The target is an S1 motif domain-containing protein, and the chain shown may be just one domain of it. Our site is built largely from beta strands, where nonpolar side chains lie among charged ones. The binder is a nanobody, numbered sequentially along its chain. Every structure and outcome here is computed, and none has been confirmed by experiment.

The target sequence: MFGLTVIRDCVRVAPDTFDRELLEVLYEEIDKKYSNRVIEDVGLCISTCDITKIEEAKIYPSDGAAYHRVVFRMIVFRPFVGEILVGTIASSNEDGIMVSLGFFENVFIPSYNLPTPSEYDARAKLWVWRFDEESEGGGIFHVHEQIRLRVESLTYTKVTVSEKGREATQISTDLKLPEKVKSSETGPADKMTKTGGAAAALVRKRSTSVDLPASDETEEDPPVMQINGSVDDDGLGLVIWNWE

The starting nanobody: QVQLVESGGGVVQPGRSLRLSCAASGSISDIETMGWYRQAPGKQRELVASIIIDSGRTNYADSVKGRFTISRDNSKNTMYLQMNSLKPEDTAVYYCYALKAIDGGGPPTDNGEYWGQGTQVTVSS

Predicted starting complex, target first:
């Protein structure tokens, strides 16, 4: 689902752009910082919808640039659990099927979420749904076919800074807007959230404390968002399987 | 932090009107946008209407333009959706929502989105 997120930030306007329209420059700088970036628990930033507030510039003597505090609305993609998505099969391996939405390509259907029984053909590098054991007419998940899937979970994985990227840490799961049911009762969700999410995140953050490379700006890389999907239900699977 | 409570839903005949209300409480000083989404059975949730608190600028889905009006009271604590000329396809659960600005410079403590529990609107004879 596409939605809006309101963001407050400080935008640097370089001196060599002072002759351009301010609004044009601000849109460019915001898109440069945010477009196609993931914000944890917010989703994938697509493009700037509008800028709702622009404060007066402050110019710092050492830099010569103008800095504007701005408030803007960002179009974000954040699917919810249970949402039906249609994408294109990009690749397959023994672990499952990768699907592309075009604008977002990190959509994965694990093998255990394929219709039962399904088997992987290692030579053809594709999955086959064997709805009829005696038939040569199984359902083949061809690359480039359109596939309808249900979102089972949404995960954000923080890649540890530097060349230690092999230590990716999952930092949140199950982003669901109407599913704020867990917090809709307004109870002490802070304690439950602190214990559950904080415990996992704290363990990883502590492991990165001392041996992080100094001055490496990559430590601020955005998290990676992954959609985990399923096609193991009625009406899911290849779009060409549309049963009437 | 922010609590949203909807009211005013119900069952009405086609062509009639309803007025939904959304009362906001808690830490409401930084709310930048409020609005309404709806979700019909078997369909994806869709934006119905929104209002930017500071400017009062409104936005409407094409399917409701000219029939629905979003507004808020002078206290800025309550938002309304006036729904006129209701059609059967307007049948859905209507959710109030609010957006607070998140800090672009650091990890947010939440995503700045707040939702009500939803109120059912049914248009049928």
């Amino acid at each position: 689902m596409f939605g809006l997120t309101v963001i407050r930030d400080c935008v640097r306007v370089a001196p060599d752009t002072f002759d351009r329209e301010l609004l044009e420059v601000l849109y460019e700088e915001i898109d440069k910082k945010y477009s196609n970036r993931v914000i944890e628990d917010v989703g994938l930033c697509i493009s700037t919808c509008d800028i709702t507030k622009i404060e007066e510039a402050k110019i710092y003597p050492s830099d010569g640039a103008a800095y504007h505090r701005v408030v803007f609305r960002m179009i974000v993609f954040r699917p919810f659990v249970g949402e039906i998505l249609v994408g294109t099969i990009a690749s397959s391996n023994e672990d499952g099927i990768m699907v592309s939405l075009g604008f977002f390509e990190n959509v994965f259907i694990p093998s255990y979420n394929l219709p039962t029984p399904s088997e992987y053909d290692a030579r053809a590098k594709l999955w086959v749904w064997r709805f009829d054991e005696e038939s040569e007419g199984g359902g083949i998940f061809h690359v480039h076919e359109q596939i309808r899937l249900r979102v089972e979970s949404l995960t954000y994985t923080k890649v540890t800074v530097s060349e230690k990227g092999r230590e990716a840490t999952q930092i949140s799961t199950d982003l669901k807007l109407p599913e704020k049911v867990k917090s809709s009762e307004t109870g002490p969700a802070d304690k439950m959230t602190k214990t559950g999410g904080a415990a996992a995140a704290l363990v990883r953050k502590r492991s990165t404390s001392v041996d992080l490379p100094a001055s490496d700006e990559t430590e601020e890389d955005p998290p990676v968002m992954q959609i985990n999907g399923s096609v193991d239900d009625d009406g899911l699977g290849l779009v060409i399987w549309n049963w009437e | 932090q922010v609590q949203l409570v909807e009211s005013g839903g119900g069952v009405v005949q086609p062509g009639r009107s309803l007025r939904l209300s959304c009362a906001a409480s808690g830490s409401i000083s930084d709310i930048e946008t409020m609005g309404w989404y709806r979700q019909a059975p078997g369909k994806q949730r869709e934006l119905v209407a929104s209002i930017i608190i500071d400017s009062g600028r409104t936005n409407y889905a094409d399917s409701v333009k000219g029939r629905f009006t979003i507004s808020r009271d002078n206290s800025k604590n309550t938002m309304y959706l006036q729904m006129n000329s209701l059609k059967p396809e307007d049948t859905a659960v209507y959710y109030c929502y609010a957006l607070k600005a998140i800090d672009g410079g650091g990890p947010p403590t939440d995503n700045g989105e707040y939702w009500g529990q939803g109120t059912q609107v049914t248009v049928s004879s």

At the outset, the binder's CDR3 runs along a target strand, with I102 and G104 making backbone hydrogen bonds to the target's V6 and R8. Each mutant is compared with the template, our best design so far.

## Mutant 1

We begin with A to Y at position 101 and I to V at position 102, both in CDR3. The mutant ranks far lower. In the template, A101 rests against the target's V6 and R8, and I102 against its I7. The mutant has no reliable pose. Tyrosine may crowd the paired strands, but we cannot separate the two replacements.

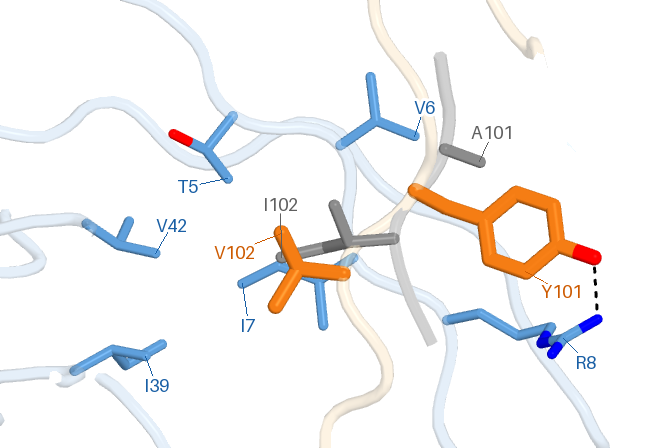
A to Y at 101 and I to V at 102 near target V6, I7 and R8, with old side chains gray, new ones orange and target residues blue. Only one of the repeated predictions is pictured each time, with dashes for its possible hydrogen bonds; only those that persist from model to model count as bonds in the text.

## Mutant 2

Next, A to Y at position 101 comes with Y to Q at position 114, also in CDR3. This is expected to be a much weaker binder, again without a trustworthy pose. The binder's Y114 has no consistent target contact, so suspicion falls on the shared replacement: position 101 probably has little room.

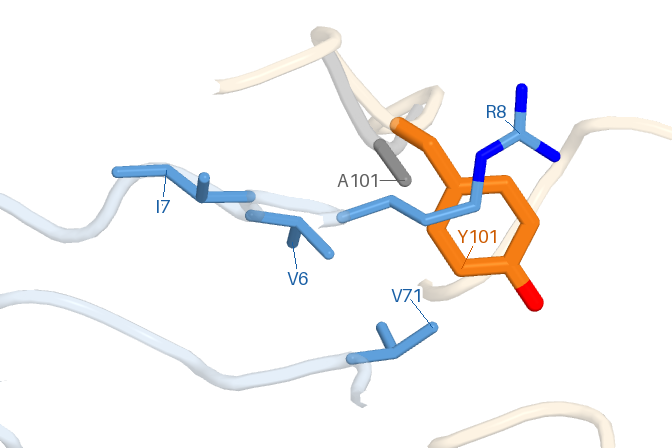
A to Y at 101, near target V6, I7, R8 and V71.

## Mutant 3

Now take T to E at position 33 in CDR1 and G to S at position 105 in CDR3. The modelled interface improves. The binder's T33 only grazes the target's V6 and R73, whereas E33 forms a salt bridge with R73. Position 105 stays peripheral. As the pose shifts, the binder's E32 also gains salt bridges to the target's R8 and K53. Charge pairing is the likely explanation, though neither replacement is tested alone. This becomes the template.

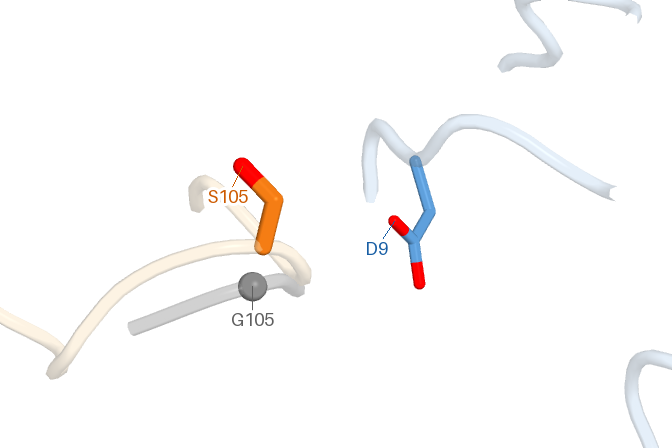
G to S at 105, beside target D9.

## Mutant 4

With I to W at position 52 in CDR2, the design ranks far lower. Isoleucine lightly brushes the target's T52 and R73; tryptophan presses against both and against D50, and the pose moves. More contact is not necessarily better: a large ring may suit this polar patch poorly.

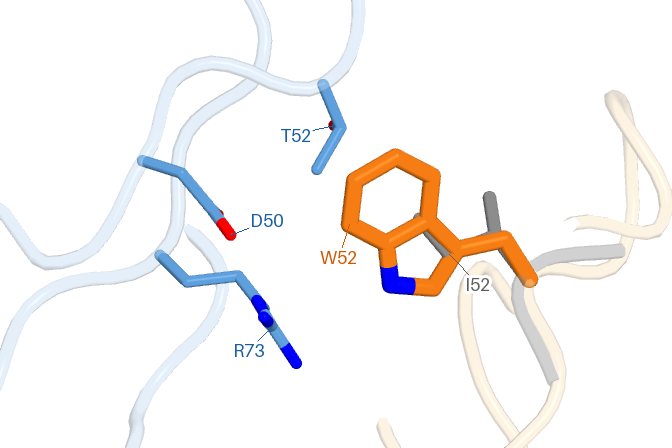
I to W at 52, with target D50, T52 and R73.

## Mutant 5

Changing P to S at position 108 in CDR3 leaves the ranking essentially unchanged. Proline lies against the target's I39, while serine finds no lasting partner, so that contact seems dispensable. We keep the template.

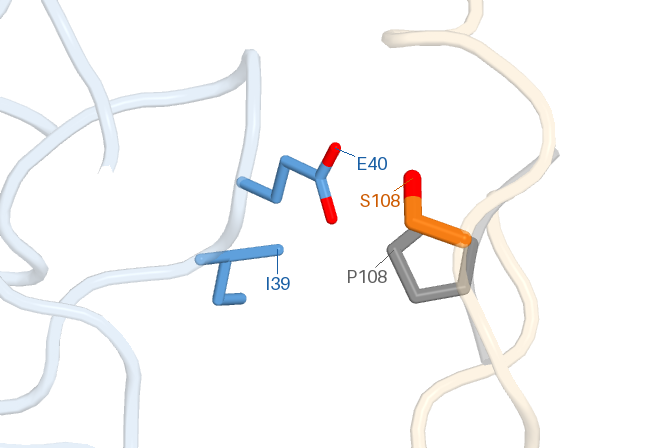
P to S at 108, near target I39 and E40.

## Mutant 6

Here we have E to F at position 32 in CDR1 and D to R at position 54 in CDR2. The modelled interface deteriorates sharply. In the template, both acids pair with the target's K53, and E32 also reaches its R8, V6 and V71. No dependable pose emerges, but removing two negative charges and adding a positive one near lysine is plausibly unfavorable.

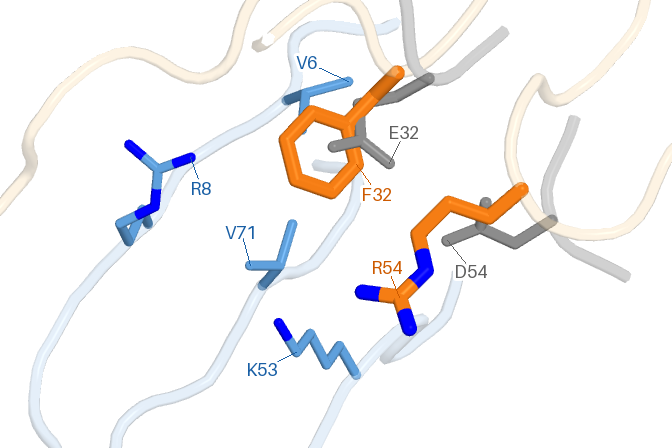
E to F at 32 and D to R at 54, with target V6, R8, K53 and V71.

## Mutant 7

D to A at position 54, together with I to F at position 102, is expected to give a weaker binder. Alanine gives up the salt bridge to the target's K53. Phenylalanine keeps the backbone bonds and reaches beyond the target's I7 to T5, I39 and V42. But the pose shifts, and the binder's A101 loses contact with target R8, while G104 loses a hydrogen bond to target Y34. Either replacement could be responsible.

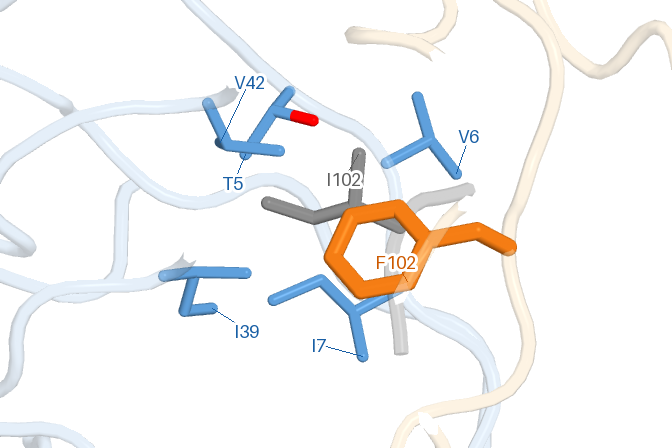
I to F at 102, among target T5, V6, I7, I39 and V42.

## Mutant 8

Consider I to Y at position 52 with L to V at position 99 in CDR3. The pair ranks much lower. Tyrosine hardly meets the target's R73, and the shorter valine loosens its hold on the target's V6. In the shifted pose, the binder's E32, E33 and R57 lose salt bridges to the target's K53, R73 and D50, respectively. Those losses may outweigh a new bridge from binder D30 to target R8.

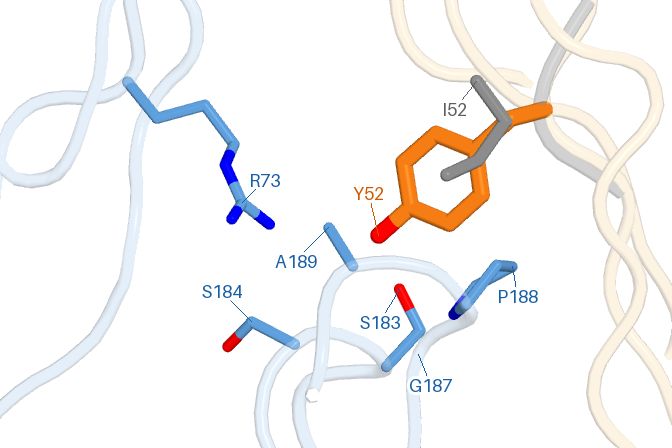
I to Y at 52, with target R73 and nearby S183, S184 and P188.

## Mutant 9

E to F at position 32 returns, now with D to W at position 103 in CDR3. We expect a far weaker binder. The template's D103 only skims the target's R8, while E32 bridges to both R8 and K53. The mutant cannot be placed with confidence, so blaming the loss of E32 remains an inference.

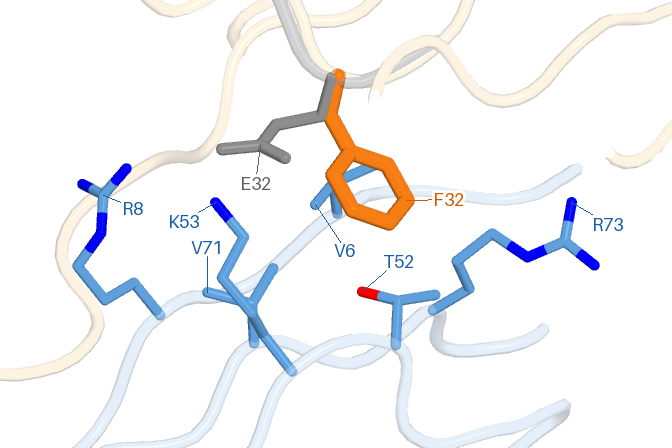
E to F at 32, overlaid on the template's pose near target V6, R8, K53 and V71.

## Mutant 10

For E to Q at position 32 and I to E at position 102, the modelled interface deteriorates severely, and no pose is reliable. Glutamine keeps glutamate's shape but lacks the charge for its salt bridges. Meanwhile, position 102 acquires a charge where isoleucine meets the target's nonpolar I7. Either could be costly.

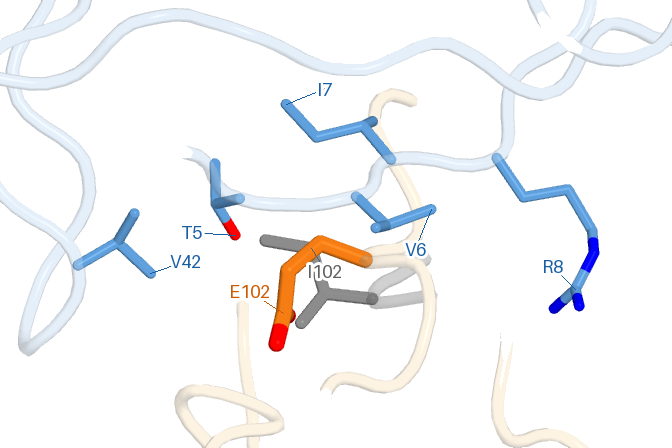
I to E at 102, overlaid on the template's pose near target T5, I7 and V42.

## Mutant 11

A single replacement, D to G at position 110 in CDR3, ranks higher. Aspartate has no steady partner, and glycine only just reaches the target's D41 and V42. The pose adjusts: the binder's I102 adds contact with target T5, and P108 moves from target I39 to E40. Perhaps glycine lets the loop settle, or removes repulsion from the target's acidic E40 and D41. We carry it forward as the template.

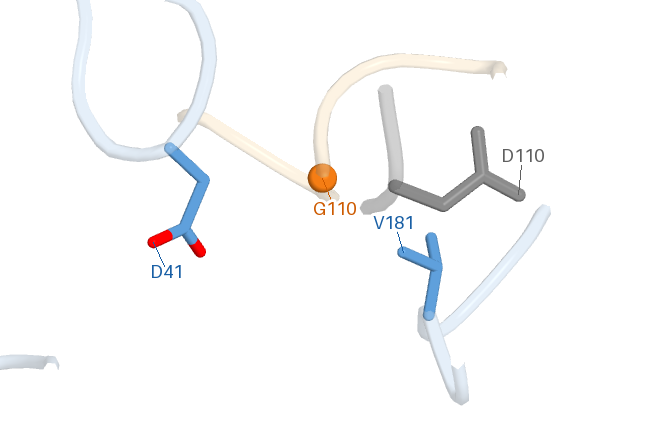
D to G at 110, with target D41 and V181.

## Mutant 12

Pairing I to R at position 52 with D to T at position 54 leaves the modelled interface about as good as before. Arginine takes over the salt bridge to target D50 from the binder's R57, along with an awkward closeness to the target's positive R73. Threonine loses the bridge to target K53, while binder D30 gains one to target R8. These exchanges may cancel, and the template stays.

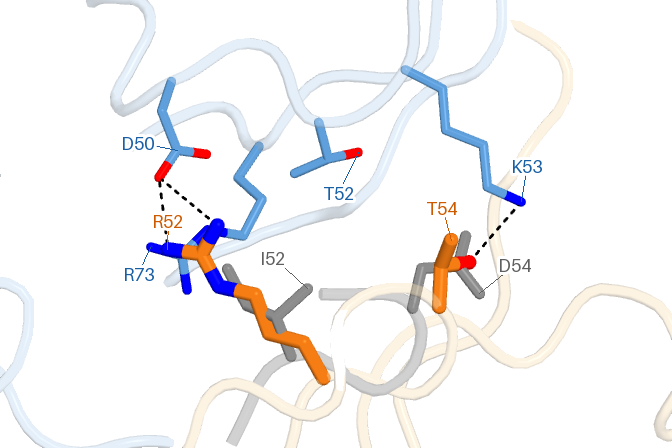
I to R at 52 and D to T at 54, with target D50, T52, K53 and R73.

## Mutant 13

With E to Y at position 33 and S to Y at position 105, the design is expected to be a much weaker binder. The binder's Y105 now leans on the target's D9, but Y33 cannot form the salt bridge to target R73. The pose moves, and binder D54 loses its bridge to target K53. This fits a preference for an acid at 33, although the second tyrosine may share the blame.

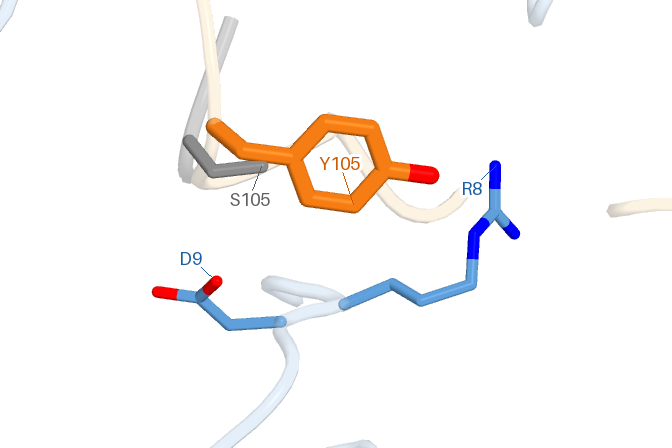
S to Y at 105, beside target R8 and D9.

## Mutant 14

I to W at position 102, on its own, ranks far lower. Tryptophan keeps the backbone bonds and the contact with target I7, trading target T5 for I39. As the pose shifts, the binder's D54, A101 and N111 lose interactions with the target's K53, R8 and D41, respectively. The ring seems to fit only by displacing the rest of the interface.

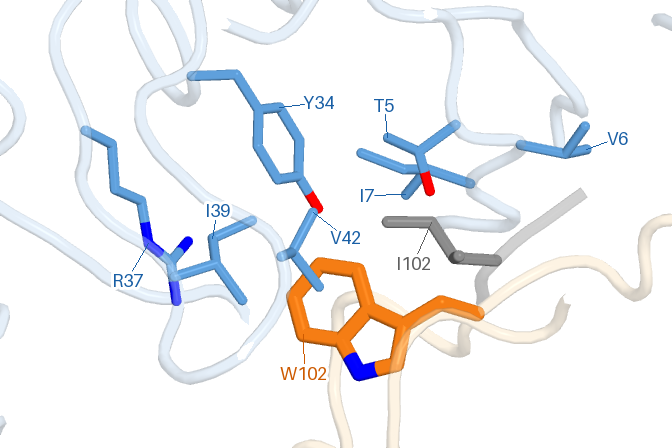
I to W at 102, among target T5, I7, Y34, I39 and V42.

## What the target wants

The best design is mutant 11, combining T to E at position 33, G to S at position 105 and D to G at position 110. It ranks far higher than the start, with a confidently predicted interface.

Its sequence: QVQLVESGGGVVQPGRSLRLSCAASGSISDIEEMGWYRQAPGKQRELVASIIIDSGRTNYADSVKGRFTISRDNSKNTMYLQMNSLKPEDTAVYYCYALKAIDGSGPPTGNGEYWGQGTQVTVSS

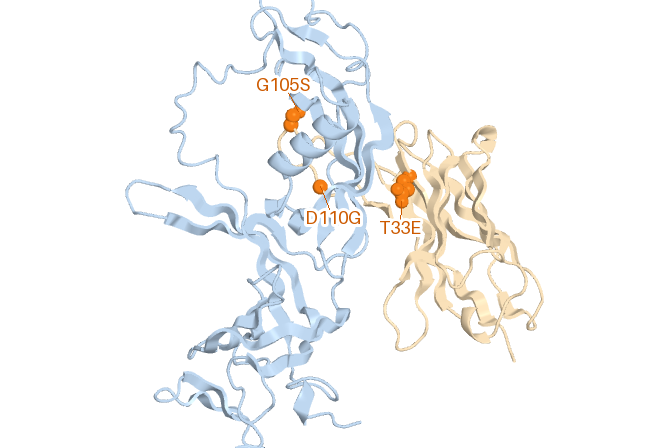
The final complex, with the target pale blue, the binder pale orange and side chains that differ from the start as orange spheres.

The predictions favor a CDR3 that pairs its backbone with the target's V6 and R8 through I102 and G104. Around that pairing, they favor leucine at binder position 99, small alanine at 101 and medium-sized, nonpolar isoleucine at 102. Glycine is preferred to aspartate at 110, near the target's acidic loop.

They also favor complementary charges. The binder's E33 pairs with target R73, D54 with K53, R57 with D50 and E113 with R78, although the bridges from 54 and 57 appear exchangeable. Glutamate at binder position 32, against target V6, looks worth keeping: every mutant lacking it ranks far lower, though each carries a second replacement.

What the predictions suggest avoiding is aromatic bulk at binder positions 52, 101 and 102, and loss of the acids at 32 and 33. On this surface, matching size and charge appears to matter more than adding contact.